The target is a DUF4279 domain-containing protein from Paenibacillus. Its site spans helices, strands and connecting loops, and the binder is an antibody Fv.

Target sequence: MSITGNCSLNISSTNLDFDLLGKLNLTPTSVVGKGDFLTSKRKALYDVWIFEIQITNTFPLNNALESIAGHLSNVRHELSSLKSRYDVSLNCYLRSDYAQMGIDIAPEILKSIAELELGLQIHILSFGGVDS

Starting design: VH: DVQLQESGPSLVKPSQTLSLTCSVTGDSITYNEYSWIRKFPGNRLEYMGYVMNNGNTFYNPSLKSRISITRDTSKNQYYLDLNSVTTEDTATYYCANRRLRYWGQGTLVTVSA VL: DIVLTQSPATLSVTPGNSVSLSCRASQSVLKLLHWYQQKSHESPRLLIKYAKTLESGIPSRFSGSGSGTDFTLSINSVETEDFGMYFCQQSKQQPYTFGGGTKLEIK

The two are predicted to dock like this:
């Protein structure tokens, strides 16, 4: 039973100040600029700063969430300032080859996310049937 | 302050694996991420990839499956393995943090028969 | 990959004069463009981050400007320790890429 995907901290605005975002002491894994092509016909409406951690069999969802939430707890004041300026969210994209999946988030991780006053969005792609 | 130092062989034969170590000293931080960069003769710099403390990696597609970047967080050491080298891999190799603020001194690796 | 084109390739200057170095990106990198100096037998040194922010410990005679695709590093009143290679680097998109460099040399 293998769950893969990613968890990310996403910060978006029509005009991000990247030097200010640097105060989080995180290096973004990707950046989308306003006006960038998302498809051949669709342009991005916002700047989006993304710090993403991959979920693997050896680094599961709880470890990814603990890593991001633990880091953000050390920069709580900087995070709070950014939340007043920008749209800040914690997103998880989970994928399974099975039609059903169970996920477990430890109580201390849920407490940490709540103390950071971050919403947690979970996006699930679950395939029916496994073909090995 | 953070200090980085590369170590490993200065001469590697074609088709072999180039293996380098980056030793990090100074303040230990949990979410440090380290990169490898190389400088070819003629002053062209190439970003090779990074590894996070959690083991997540990025590899430059130009290096495809030849590259592996790993770490041993208990030793504060980060490793580069580049497989199947050719003379075109002759370069000075640097480790750096992922924001590229702190760099090692660099080590020249020559690939020659 | 985002290509960074630096010009000129070589710039000869008499100490005390001011110079500007150009970096142009093949597509927008927003302000995620950084400048490095590399002297002989040394590693690269970060000078300017995010197009215009001076790194701690770098003399104020260095300055940066630009956004999007067109960037400039300026050195006001060049000093003898400023001679060497200068590279721009973008962090908008992986893989990160570097410009081909500008050699600043004594006239």
């Amino acid at each position: 039973m293998s769950i893969t995907g990613n968890c990310s901290l996403n910060i978006s605005s029509t005009n991000l100040d990247f030097d200010l975002l640097g105060k989080l002491n995180l290096t973004p894994t990707s950046v989308v600029g306003k006006g960038d092509f998302l498809t051949s016909k669709r342009k991005a409406l916002y700047d989006v700063w993304i710090f993403e951690i991959q979920i693997t069999n050896t680094f599961p969802l709880n470890n990814a969430l603990e890593s991001i939430a633990g880091h953000l707890s050390n920069v709580r004041h900087e995070l709070s300032s950014l939340k007043s300026r920008y749209d800040v969210s914690l997103n998880c994209y989970l994928r399974s080859d099975y039609a059903q999946m169970g996920i477990d988030i430890a109580p201390e991780i849920l407490k940490s996310i709540a103390e950071l006053e971050l919403g947690l969005q979970i996006h699930i792609l679950s395939f029916g049937g496994v073909d090995s | 302050d953070v200090q980085l130092q590369e170590s490993g062989p200065s001469l590697v034969k074609p088709s072999q694996t180039l293996s380098l170590t980056c030793s990090v000293t100074g303040d230990s931080i949990t979410y440090n991420e380290y990169s490898w960069i190389r400088k070819f003769p003629g002053n062209r710099l190439e970003y090779m990839g990074y590894v996070m403390n959690n083991g997540n990696t990025f590899y430059n597609p130009s290096l495809k499956s030849r590259i592996s970047i790993t770490r041993d967080t208990s030793k504060n050491q980060y490793y580069l393995d580049l497989n199947s080298v050719t003379t075109e891999d002759t370069a000075t190799y640097y480790c750096a943090n992922r924001r590229l603020r702190y760099w090692g001194q660099g080590t020249l690796v020559t690939v020659s028969a | 990959d985002i290509v960074l084109t630096q010009s000129p390739a070589t710039l000869s200057v008499t100490p005390g004069n001011s110079v500007s170095l150009s970096c142009r990106a093949s597509q927008s990198v927003l302000k995620l463009l950084h400048w490095y100096q590399q002297k002989s037998h040394e590693s690269p040194r970060l000078l300017i981050k995010y197009a215009k922010t001076l790194e701690s410990g770098i003399p104020s005679r260095f300055s940066g400007s630009g956004s999007g695709t067109d960037f400039t590093l300026s050195i006001n009143s060049v000093e003898t320790e400023d001679f060497g290679m200068y590279f721009c680097q973008q962090s908008k998109q992986q893989p990160y890429t570097f410009g081909g460099g500008t050699k600043l040399e004594i006239k």

Binder residues are marked HC (heavy chain) or LC (light chain), unmarked residues are the target's, and numbering is sequential along each chain. All structures and changes in binding are computed, not measured.

At the start, HC Y31 rests against S67 and H71, and HC M52 against F51. LC L30, LC L32 and LC Y50 gather around F18, LC T53 hydrogen-bonds to D19, and LC K92 forms a salt bridge with D36.

Trial 1 combines LC L30F and LC Y96G. According to the prediction, this variant binds far worse than the starting design. LC L30 lies against F18 and G33, while LC Y96 only grazes T27 and P28. The variant cannot be placed reliably, so neither the bulkier ring nor the removed side chain can be singled out.

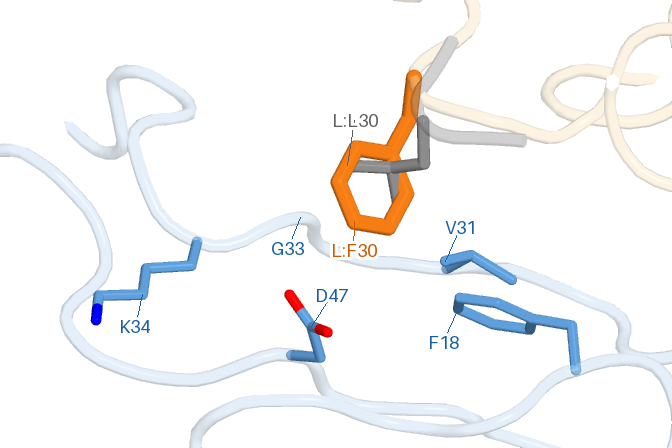
LC L30F near F18, V31 and G33, with the old side chain gray, the new one orange and target residues blue. The close-ups each come from a single predicted structure, whose polar contacts are dashed; a bond that most other predictions lack is treated as absent in the text.

In trial 2, HC N56L makes predicted binding much weaker. The asparagine merely brushes E52 and I53, and the leucine variant has no dependable pose. Such light contacts do not explain so large a loss.

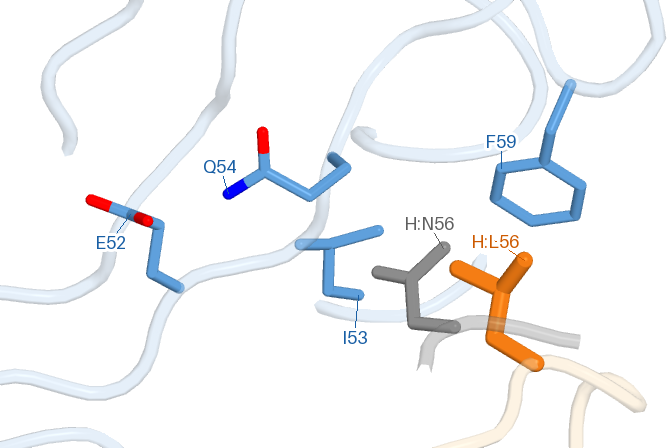
HC N56L beside E52, I53, Q54 and F59.

Trial 3 pairs HC Y31F with HC R98K, and the computed effect on binding is essentially nil. The phenylalanine keeps S67 and H71 and adds L26, F51, I53 and I68, while neither residue at HC 98 holds a steady contact. Touching more of the target does not by itself improve a design.

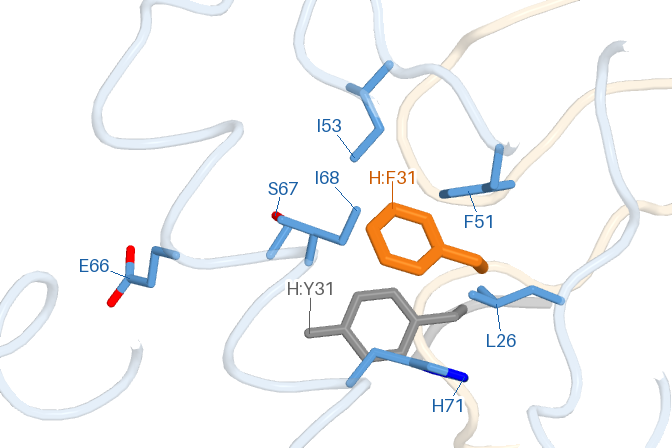
HC Y31F among L26, F51, I53, S67, I68 and H71.

Trial 4 tries HC Y31V, which is predicted to bind better and becomes the best design so far. Valine retains S67 and H71 and reaches the hydrophobic L26 and F51. Phenylalanine reaches these too without evident benefit, so the advantage may lie in valine's compact shape.

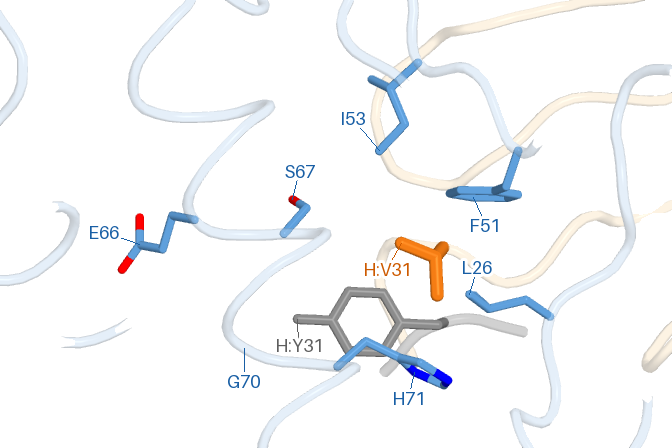
HC Y31V with L26, F51, S67 and H71.

In trial 5, HC N54D and HC R98N make modelled binding far weaker than in the best design so far. HC N54 leans on F59, whereas the aspartate only skims S67 and H71. HC 98 goes from grazing N25 to hydrogen-bonding with T27. The binder shifts, gaining a bond from HC E33 to the T27 backbone but pulling HC V31 off L26, F51 and H71. A charge beside the nonpolar F59 may be costly, though neither swap is tested alone.

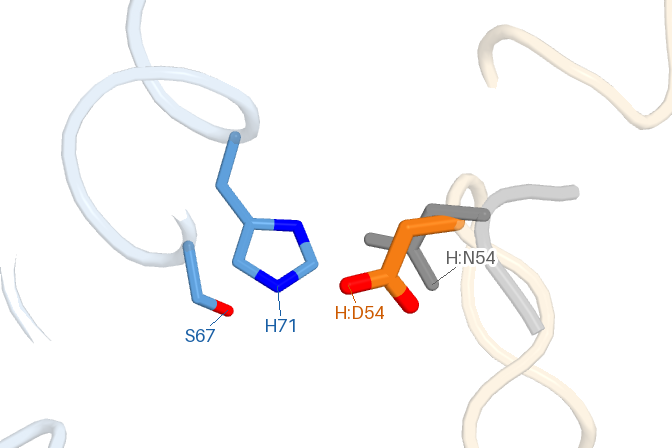
HC N54D near S67 and H71, with the old binder overlaid on the new pose.

Trial 6 joins HC N54D to LC L30I, and the expected effect is a large drop in binding. The original residues meet F59 (HC N54) and F18 and G33 (LC L30), but no trustworthy pose shows what replaces those contacts. Suspicion falls on the aspartate, shared with trial 5, although the isoleucine may contribute.

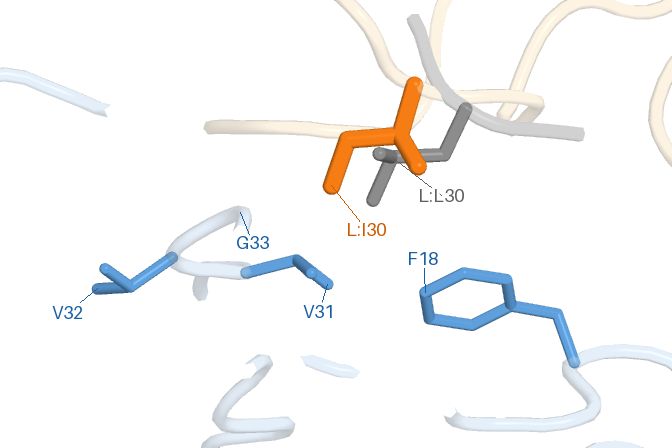
LC L30I next to F18, V31, V32 and G33.

Trial 7 combines HC R98N with LC Y96L. By prediction, the variant binds better than the best design so far, and both swaps are kept. Where arginine hardly reaches N25, asparagine hydrogen-bonds to it, and leucine settles against T27, which tyrosine only grazes. The pose moves, adding hydrogen bonds from the HC T30 backbone to N25, HC N32 to H71, and HC E33 to the T27 backbone, while HC V31 loses its packing with L26, F51 and H71. Shorter side chains may seat the target's loop better, but the credit belongs to the pair.

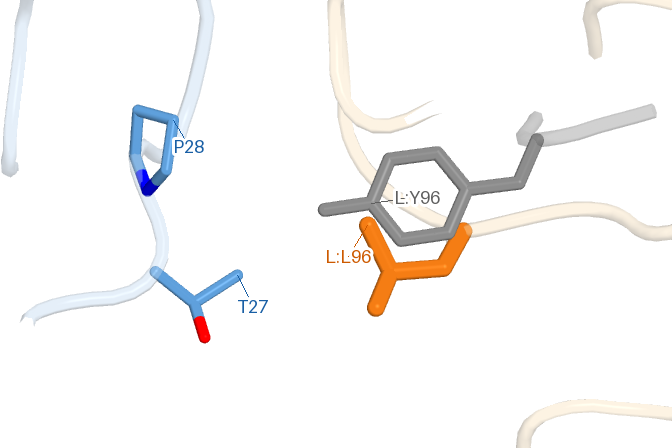
LC Y96L alongside T27 and P28.

In trial 8, HC N54L makes predicted binding stronger and is carried forward. The asparagine, in this pose hydrogen-bonded to S67, gives way to a leucine lying across F59, E66 and S67. HC N53 takes over bonding to S67, and the HC V31 backbone replaces HC N32 at H71. The HC T30 bond to N25 and HC N56 packing with I53 are lost. A nonpolar side chain plausibly suits F59, consistent with the losses in both aspartate variants.

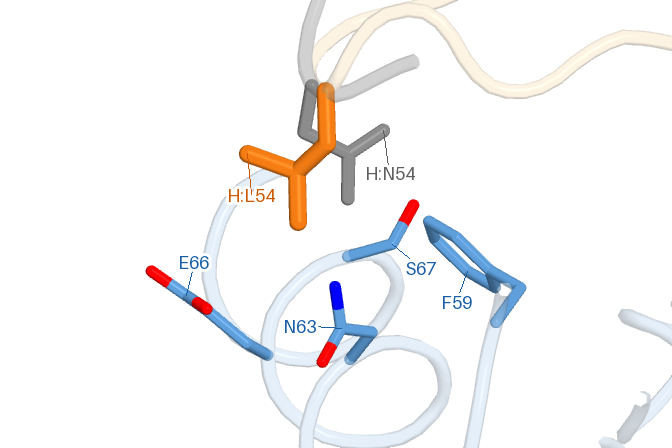
HC N54L with F59, N63, E66 and S67.

Trial 9 tests LC Y50I, which does essentially nothing to computed binding. Isoleucine covers F18 and D19 as tyrosine does, suggesting that the aromatic ring is dispensable.

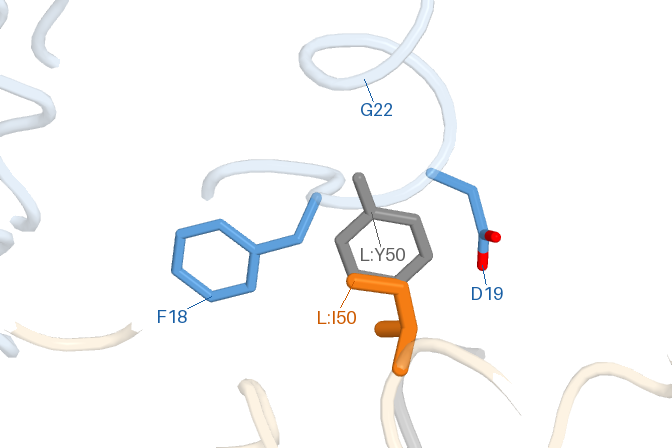
LC Y50I near F18, D19 and G22.

Trial 10 tries LC L32I, predicted to bind no differently from the best design so far. Both isomers contact F18 and V31. The salt bridge from LC K92 to D36 disappears at no apparent cost.

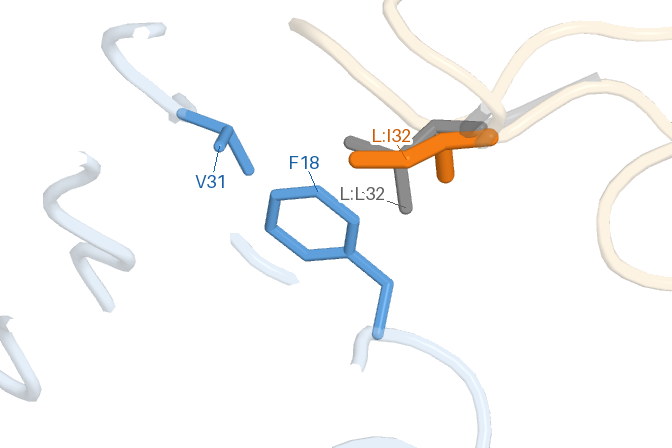
LC L32I beside F18 and V31.

In trial 11, LC T53I leaves modelled binding about the same. Isoleucine still touches D19 but cannot hydrogen-bond to it. A new salt bridge from LC K49 to D19 may compensate.

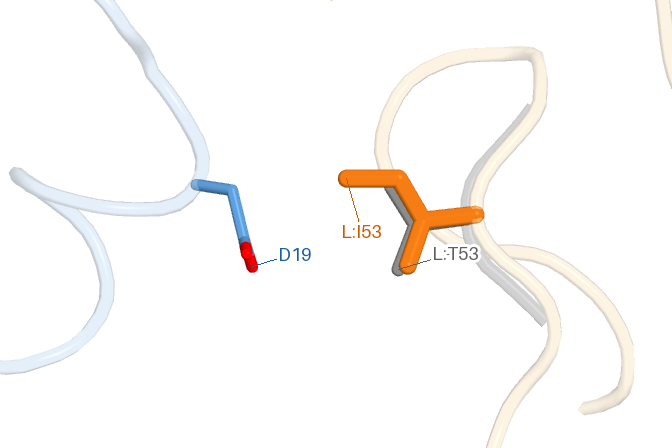
LC T53I next to D19.

Trial 12 introduces LC K92R, with next to no expected effect on binding. Arginine preserves the D36 salt bridge and the backbone-to-backbone bond with V31, and trades packing against V31 for another bond to its backbone. The two basic residues appear interchangeable.

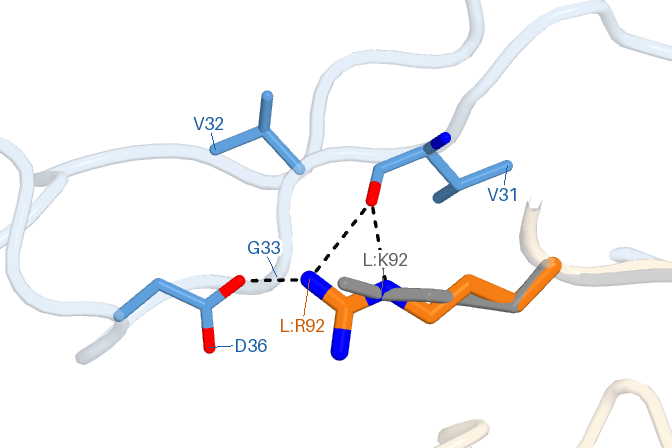
LC K92R with V31, V32, G33 and D36.

Trial 13 tests LC L30W, which the prediction has binding worse than the best design so far. Leucine nestles against F18, V31 and G33. Tryptophan instead lies on G33 and K34 and hydrogen-bonds to D36, and LC T53 stops packing against D19. The large ring probably fits the hydrophobic patch poorly, and its new bond seems insufficient repayment for leaving F18 and V31.

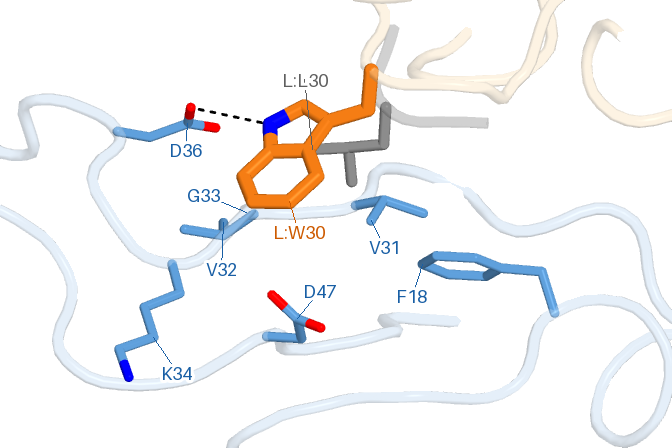
LC L30W among F18, V31, G33, K34 and D36.

In trial 14, HC R99M makes no real difference to predicted binding. Arginine touches and hydrogen-bonds to both N25 and the G22 backbone, whereas methionine simply rests on N25 and L26. Nonpolar contact may offset the lost bonds.

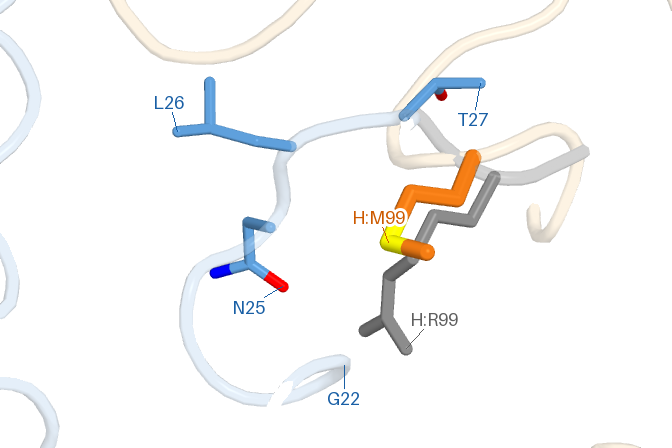
HC R99M near G22, N25, L26 and T27.

Trial 15 pairs HC R99Y with LC L32G, and the computed effect is to reduce binding. Tyrosine keeps arginine's packing and its G22 backbone bond, though not the bond to N25. Glycine gives up F18 and V31, and the LC K92 salt bridge breaks. Since trial 10 loses that bridge harmlessly, the missing leucine is the likelier cause, but the swaps are not separated.

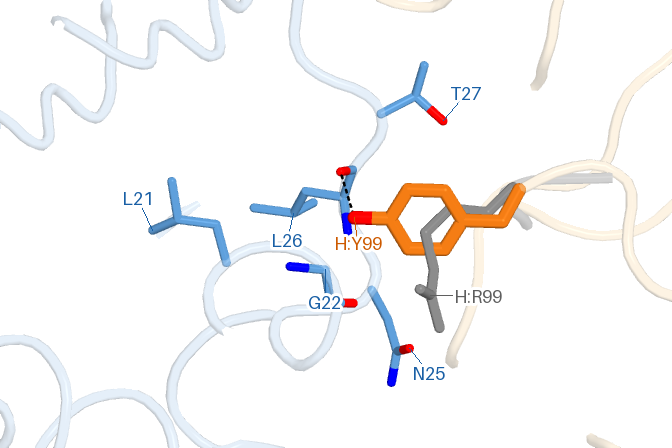
HC R99Y beside L21, G22, N25 and L26.

Trial 16 tries HC R99Q, predicted to bind much like the best design so far. Glutamine holds the G22 backbone bond, drops the bond to N25, and lies against N25 and L26. Positive charge again looks unnecessary here.

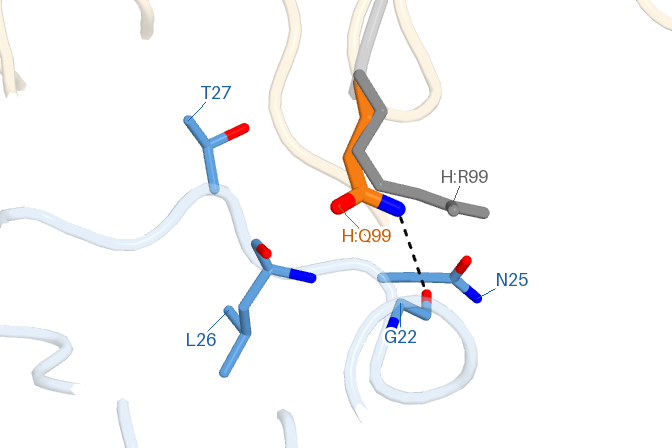
HC R99Q with G22, N25, L26 and T27.

In trial 17, LC L32M leaves expected binding essentially unchanged. Methionine keeps F18 but loses V31, and LC K92 parts from D36. Covering F18 may be this position's main contribution.

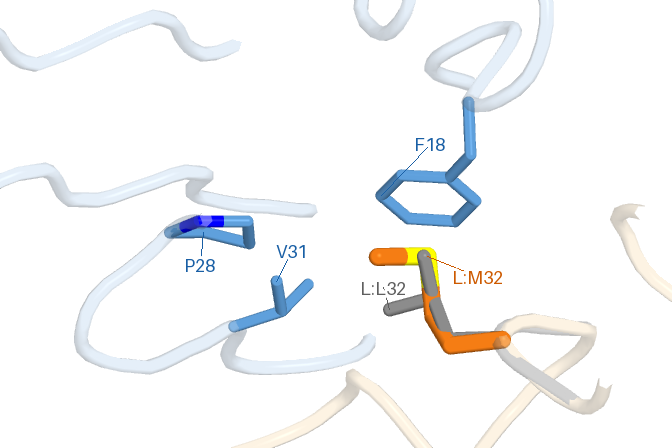
LC L32M near F18, P28 and V31.

The best design overall comes from trial 8 and carries HC Y31V, HC N54L, HC R98N and LC Y96L. It is predicted to bind far better than the start, with a confidently modelled interface.

Final design: VH: DVQLQESGPSLVKPSQTLSLTCSVTGDSITVNEYSWIRKFPGNRLEYMGYVMNLGNTFYNPSLKSRISITRDTSKNQYYLDLNSVTTEDTATYYCANNRLRYWGQGTLVTVSA VL: DIVLTQSPATLSVTPGNSVSLSCRASQSVLKLLHWYQQKSHESPRLLIKYAKTLESGIPSRFSGSGSGTDFTLSINSVETEDFGMYFCQQSKQQPLTFGGGTKLEIK

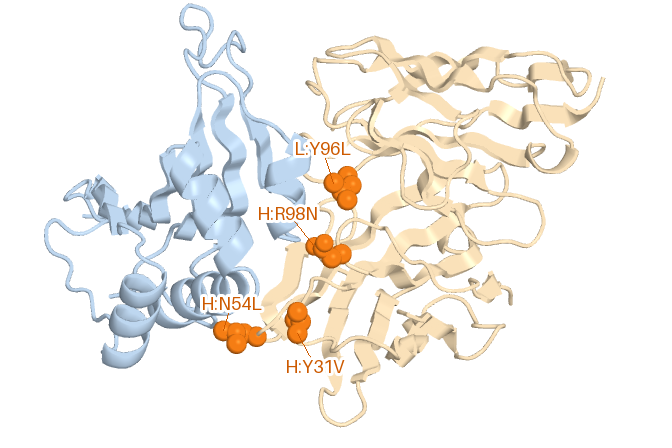
The final complex, with the target pale blue, the binder pale orange and side chains that differ from the start as orange spheres.

The predictions favor medium-sized hydrophobic side chains over F18 and V31: leucine at LC 30, and leucine, isoleucine or methionine at LC 32, with tyrosine or isoleucine nearby at LC 50. Around F59, S67 and H71, they favor leucine at HC 54 and a compact valine at HC 31, with HC N53 and HC N56 hydrogen-bonding to S67 and HC M52 covering F51. Along the loop from N25 to T27, they prefer HC N98 and LC L96 together, supported by hydrogen bonds from HC E33. The backbones of LC K92 and LC Q94 pair with the target's strand at V31 and T29.

HC 99, LC 53 and LC 92 tolerate the single swaps tried, and the D36 salt bridge appears optional. The predictions argue against tryptophan at LC 30 and leucine at HC 56. On the less certain evidence of paired swaps, they also discourage aspartate at HC 54, phenylalanine or isoleucine at LC 30, and glycine at LC 32 or LC 96.